# Shaping a minibinder against a Staphylococcus aureus helicase-related protein

The target is a helicase-related protein from Staphylococcus aureus, and the sequence used here may be a single domain of it. The binding site combines the edge of a beta sheet with a neighboring, largely hydrophobic surface of strands, helices and loops.

Target sequence: GDRVLVTTLTKRMAEEMDKYVGRINIKSKYIHSDVDTLERVEILRDLRLGVIDVLVGVNLLREGLDLPEVSLVAILDADKEGF

Starting 94-residue minibinder: DVYDFKLTYEAKDDDGKIVTVTITETKEGDYVTITITIKREDSDSTTTFRIFVEEKLAPSVLDALEERFESEDGGLPVFDIILAVLVTALRKRQ

Predicted structure:
Amino acid sequence: GDRVLVTTLTKRMAEEMDKYVGRINIKSKYIHSDVDTLERVEILRDLRLGVIDVLVGVNLLREGLDLPEVSLVAILDADKEGF
Amino acid sequence: DVYDFKLTYEAKDDDGKIVTVTITETKEGDYVTITITIKREDSDSTTTFRIFVEEKLAPSVLDALEERFESEDGGLPVFDIILAVLVTALRKRQ
Repeated sequence: GDRVLVTTLTKRMAEEMDKYVGRINIKSKYIHSDVDTLERVEILRDLRLGVIDVLVGVNLLREGLDLPEVSLVAILDADKEGF
Repeated sequence: DVYDFKLTYEAKDDDGKIVTVTITETKEGDYVTITITIKREDSDSTTTFRIFVEEKLAPSVLDALEERFESEDGGLPVFDIILAVLVTALRKRQ
């Protein structure tokens, strides 16, 4: 298990990160807090099964800590919004 | 051990402005927290990343971050930093 979770504070940032990661042939998907419950379950299953290697999400810190397949969690913690 | 350590780099962003990058490491049991703080010379704000990683992977992640910030690029988009970390973690899957 060497899955990666990237958690951000905003949807825009999560979408941009997922797009960027996808351009370099890393298998990724993204989840924000408003994602449908069924879609969320499917994406988490894909991560656990290795269908994707990276999950990007908004405020996913607690979920990331409960997934033993995840070896690295990157947390974007900004004082102010904006890159 | 339980030491924080600190590395500070000066780089230039895409506009040629000075960016100060501070990387610290704190060991927390079986995990290591690597904190990256980025401050731009023309802004009161900072951007902070925290990377929570298994202890065995932390040296490789730190090496990748140091190599990224010592590179000729000079630009520091947040996504490039996170990408370097992701690539390092995924390489260890083989």

All structures and outcomes here are model predictions, and none comes from an experiment. Each variant is built on the best design so far, the incumbent, and compared with it.

At the start, binder strand 4 pairs with the target's backbone from Ser71 to Asp77. Binder helix 2 lies across the adjoining surface, which includes the target's Val4, Met17 and Tyr20.

## The binder's sheet and the approach to helix 2

The first variant changes leucine 7 to valine in strand 1 and is predicted to be harmless. Neither side chain keeps steady contact with the target, and the starting design remains the incumbent.

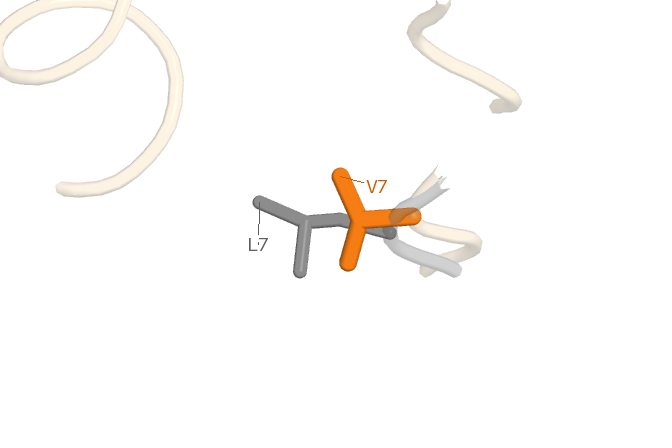
Leucine 7 to valine, with the old side chain gray and the new one orange; target residues, blue in these close-ups, are too distant to appear here. In every panel, a dashed line is a polar contact in that particular model; the text counts only contacts that most of the models share.

Changing arginine 50 to tyrosine in strand 4, together with valine 87 to glutamate in helix 2, is predicted to be harmful. Arg50 has a backbone hydrogen bond to target Ile75 and a salt bridge to target Asp77, while Val87 has no stable contact. The variant cannot be placed reliably on the target, so the cause is unresolved. It is discarded.

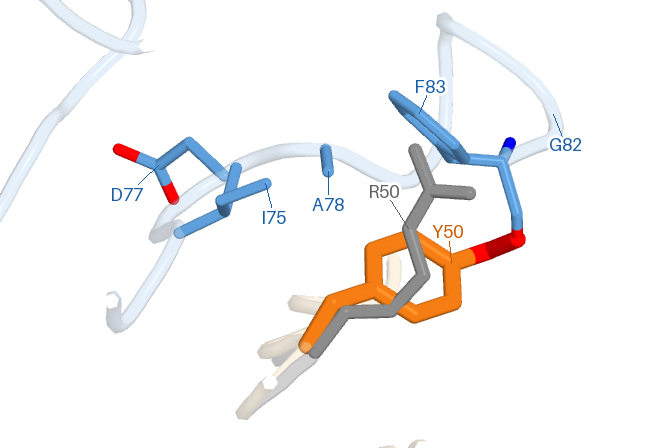
Arginine 50 to tyrosine, near target Ile75 and Asp77.

Replacing proline 77 with asparagine, in the loop before helix 2, is predicted to be helpful. Proline makes no lasting contact, and asparagine only grazes target Phe83. So light a touch explains little, although removing the proline ring may relax the loop. This variant becomes the incumbent.

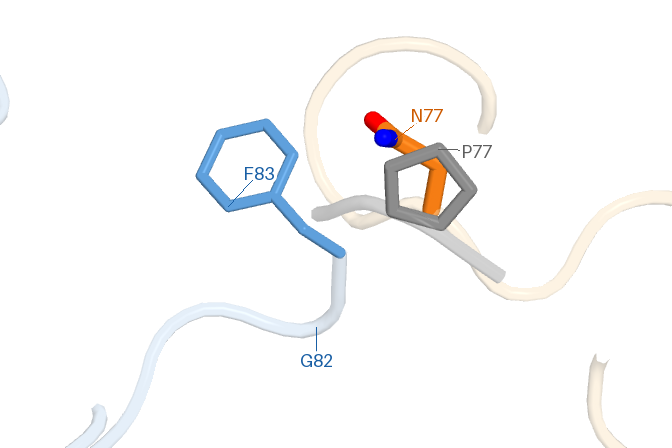
Proline 77 to asparagine, beside target Gly82 and Phe83.

## Helix 2 and the paired strand

Next come phenylalanine 79 to lysine and valine 85 to arginine, both in helix 2, and the pair is predicted to be severely harmful. In the incumbent, Phe79 rests against target Glu16, Met17 and Tyr20, and Val85 against target Leu72. The variant has no dependable binding pose and is dropped. Burying charge on these mostly nonpolar surfaces is a likely cost, though either replacement could be responsible.

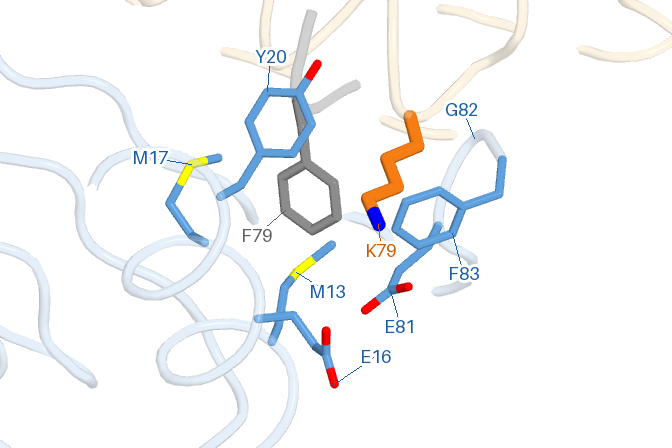
Phenylalanine 79 to lysine, laid onto the earlier design's pose near target Glu16, Met17 and Tyr20.

Glutamate 54 to isoleucine in strand 4, combined with phenylalanine 79 to histidine, is also predicted to be very harmful. Binder Glu54 pairs with target Ser71 through the backbone and packs against it, but the variant's placement is too uncertain to assign contacts. It too is dropped. Both variants with a polar residue at binder position 79 fare badly, which suggests a need for a hydrophobic side chain there, although neither isolates it.

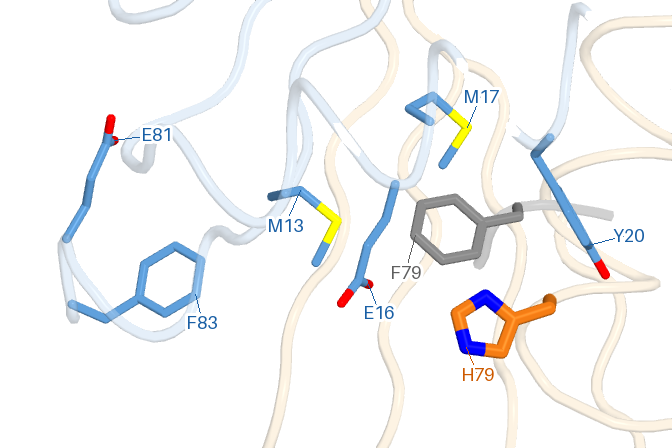
Phenylalanine 79 to histidine, near target Met13, Met17 and Tyr20.

A variant carrying phenylalanine 52 to isoleucine in strand 4 and leucine 83 to glutamine in helix 2 is predicted to be helpful. Binder Ile52 keeps the backbone bond to target Val73 and adds packing against target Ile75, and its branched shape suits a strand. Binder Gln83 preserves leucine's contacts with target Tyr20 and Ile24 and forms a hydrogen bond to the tyrosine, while binder Asp80 loses its own. The credit cannot be divided, and both replacements are carried forward.

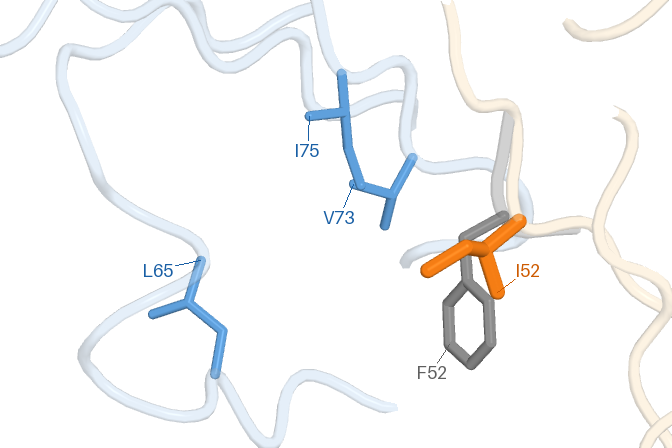
Phenylalanine 52 to isoleucine, with target Leu65, Val73 and Ile75.

Combining phenylalanine 49 to methionine in strand 4 with isoleucine 82 to asparagine and leucine 90 to isoleucine in helix 2 is predicted to be strongly harmful. Where binder Phe49 lies against target Leu76 and Phe83, methionine only brushes Leu76. Binder Asn82 still meets target Met17 but loses Leu76, and puts a polar amide beside target Met13 and Ile75. Binder Ile90 keeps target Ile26 but lacks leucine's contacts with Val4 and Asp53.

The binder also shifts, losing its backbone bonds to target Ser71 and Asp77 while gaining one to Ala78. A poorer hydrophobic fit may be disturbing the strand pairing. The incumbent stands.

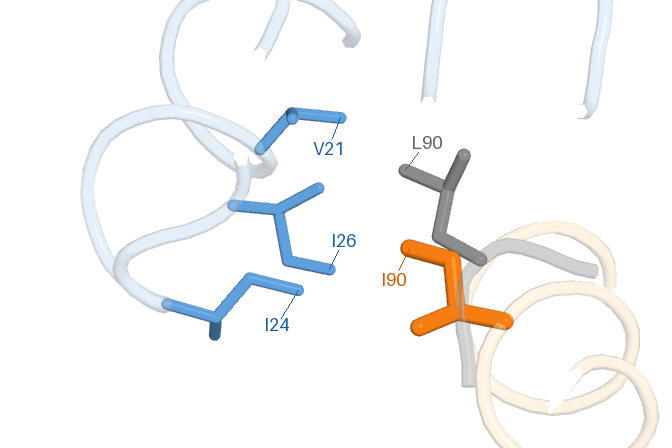
Leucine 90 to isoleucine, with the old binder laid onto the new pose near target Val21, Ile24 and Ile26.

## Helix 1 and the hydrophobic face

On its own, alanine 58 to glycine in helix 1 is predicted to be highly harmful. Ala58 has no steady contact with the target, yet the variant yields no trustworthy pose, so contacts do not explain the result. Glycine favors helices much less than alanine does and may destabilize the binder's fold. Alanine is retained.

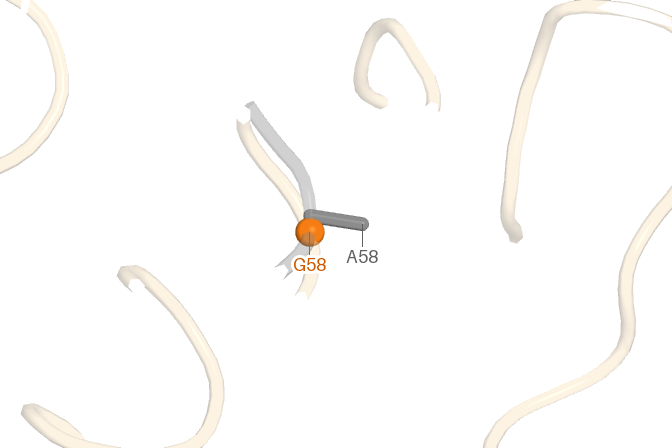
Alanine 58 to glycine, with no target residue close enough to draw.

Together, phenylalanine 49 to tryptophan, asparagine 77 to aspartate and leucine 86 to alanine are predicted to be harmful. Binder Trp49 keeps target Leu76 but loses Phe83, as does the binder's loop residue 77. In helix 2, Leu86 spans target Val4, Val21 and Ile26, whereas alanine reaches only Val4. An underfilled hydrophobic pocket is one plausible cause, and the variant is set aside.

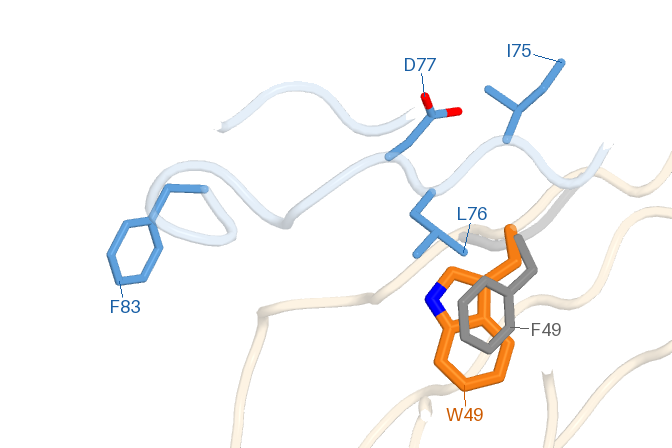
Phenylalanine 49 to tryptophan, near target Leu76 and Phe83.

The single replacement of glutamine 83 with valine is predicted to be harmless. Valine still packs against target Tyr20 and Ile24, and binder Asp80 regains the hydrogen bond to Tyr20. Glutamine's own hydrogen bond therefore appears dispensable, but with no gain the incumbent keeps Gln83.

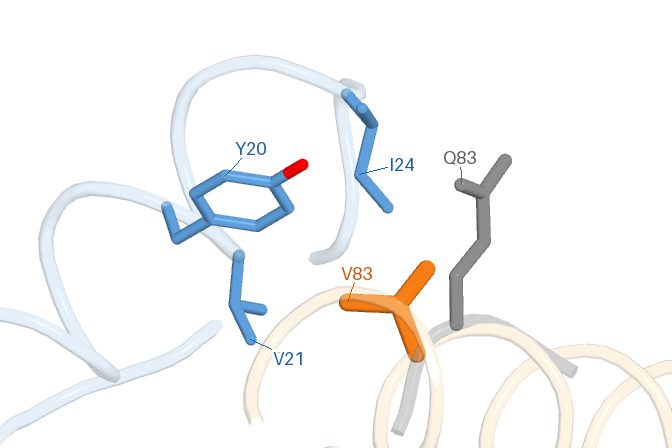
Glutamine 83 to valine, beside target Tyr20, Val21 and Ile24.

In strand 3, isoleucine 38 to leucine is likewise predicted to be harmless. Both isomers offer a similar nonpolar surface to target Phe83. Isoleucine stays.

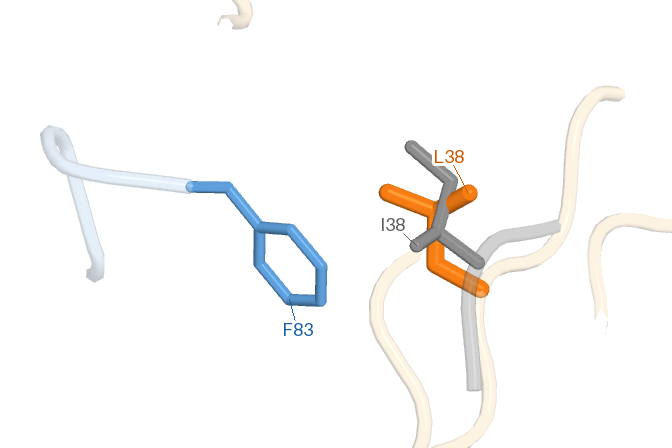
Isoleucine 38 to leucine, next to target Phe83.

## Strand 4 and its surroundings

The combination of serine 45 to glutamate, phenylalanine 49 to isoleucine and glutamate 54 to lysine is predicted to be helpful. Binder loop position 45 has no steady contact before or after. Binder Ile49 only skims target Ile75 and Leu76, so an aromatic ring is apparently unnecessary there. Binder Lys54 keeps the pairing with target Ser71 and adds a hydrogen bond to the backbone of target Pro68, which may secure this end of the strand. Elsewhere, binder Ile51 gains target Ala74 and binder Phe79 gains target Met13. No replacement is isolated, and all three enter the incumbent.

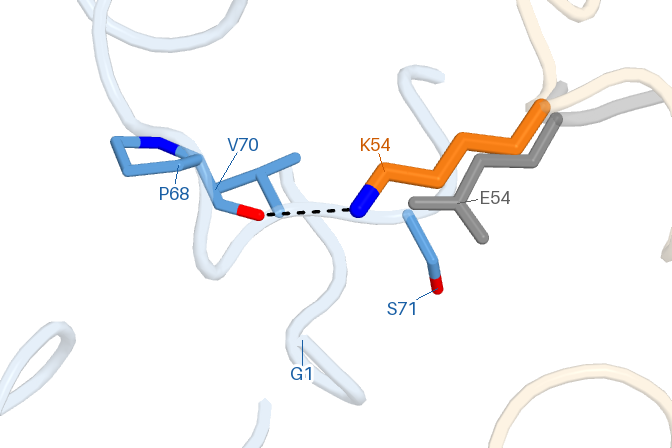
Glutamate 54 to lysine, near target Pro68, Val70 and Ser71.

Leucine 57 to aspartate, in helix 1, is predicted to be harmless. Either side chain makes only glancing contact with target Ser71. Binder Lys54 loses its bonds to target Pro68 and Ser71, and binder Arg50 loses its salt bridge, but new contacts from binder Val78 and Phe79 to target Glu81 may compensate. The incumbent is unchanged.

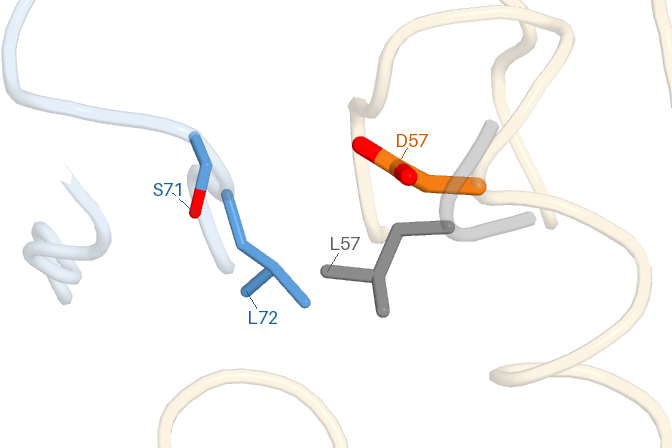
Leucine 57 to aspartate, beside target Ser71 and Leu72.

Pairing arginine 50 to tryptophan with aspartate 80 to tyrosine in helix 2 is also predicted to be harmless. Binder Trp50 keeps the backbone bond and packing with target Ile75, and lies against target Asp77 in place of the salt bridge. Binder Tyr80 similarly trades a hydrogen bond for packing against target Tyr20. The pair is not adopted, but it suggests that the earlier variant with Tyr50 does not suffer simply from losing the salt bridge.

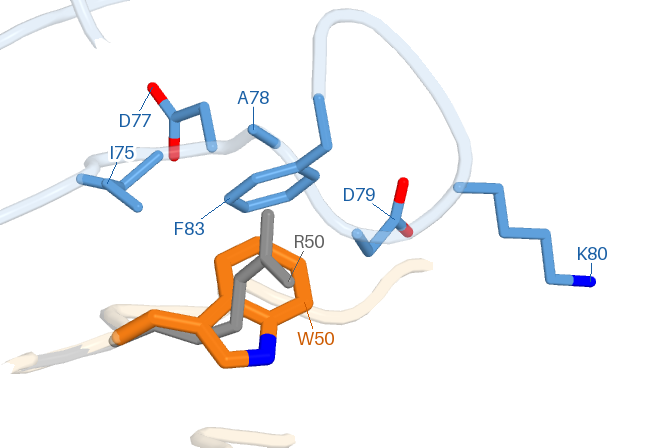
Arginine 50 to tryptophan, near target Ile75 and Asp77.

## Helix 2 and the target's sheet

At the tip of helix 2, arginine 93 to lysine is predicted to be harmless. Arg93 has no steady contact in this incumbent. Lysine packs against target Asp2 and forms a salt bridge with target Asp53, but also approaches the like charge of target Arg3, and binder Arg50 loses its salt bridge. These effects may cancel, and arginine is kept.

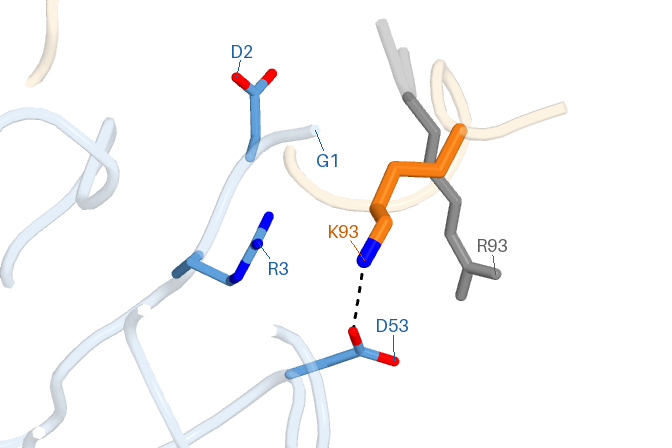
Arginine 93 to lysine, among target Asp2, Arg3 and Asp53.

Changing isoleucine 51 to leucine and valine 53 to methionine in strand 4, along with leucine 86 to isoleucine, is predicted to be helpful. Binder Leu51 keeps target Ala74 and gives up Leu72, which binder position 53 still covers with its longer methionine. Binder Ile86 moves its packing from target Val4 and Ile26 to Val54, and binder Leu57 now settles against target Ser71 and Leu72. The gain comes despite the loss of the Arg50 salt bridge and the Gln83 hydrogen bond, so a better collective hydrophobic fit is a reasonable inference. All three replacements are kept.

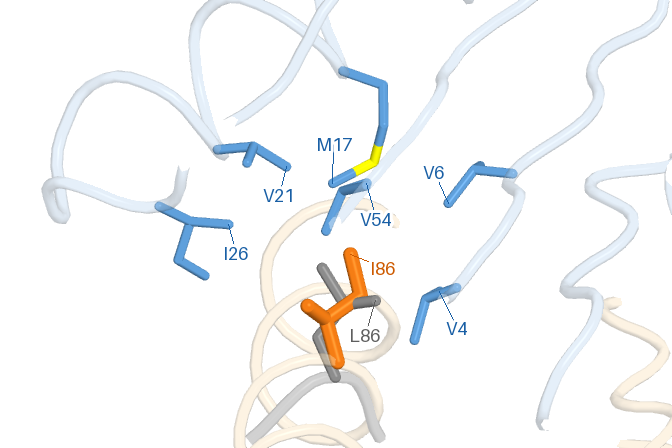
Leucine 86 to isoleucine, near target Val4, Val6, Ile26 and Val54.

## What this target wants from a binder

That last variant is the best overall. It is predicted to be a large improvement on the start, and its interface is modelled with confidence.

Final design: DVYDFKLTYEAKDDDGKIVTVTITETKEGDYVTITITIKREDSDETTTIRLIMKEKLAPSVLDALEERFESEDGGLNVFDIIQAVIVTALRKRQ

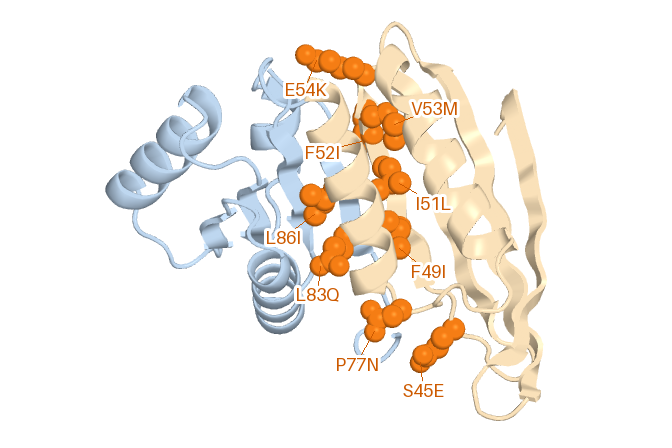
The final complex, with the target pale blue, the binder pale orange and the side chains that differ from the start as orange spheres.

The predictions favor a strand that extends the target's sheet, with binder positions 48, 50, 52 and 54 bonding to the backbones of target Asp77, Ile75, Val73 and Ser71. The best design has nonpolar side chains at binder positions 51 to 53, covering target Ala74, Ile75 and Leu72, and a lysine at 54 that reaches target Pro68.

On helix 2, they favor phenylalanine at binder position 79, against target Met13, Met17 and Tyr20, and aliphatic side chains at 82, 85, 86 and 90, against the surface formed by target Val4, Val6, Ile26, Val54, Leu72 and Leu76. Much of this evidence comes from combined replacements, so it supports the pattern more firmly than any one residue. Binder positions 50, 80, 83 and 93 accept alternatives, and the loop before the helix does better with asparagine than proline at 77.

The predictions argue against polar or charged residues at binder positions 79, 82 and 85, a side chain as small as alanine at 86, and glycine at 58, even though that position makes no steady contact with the target.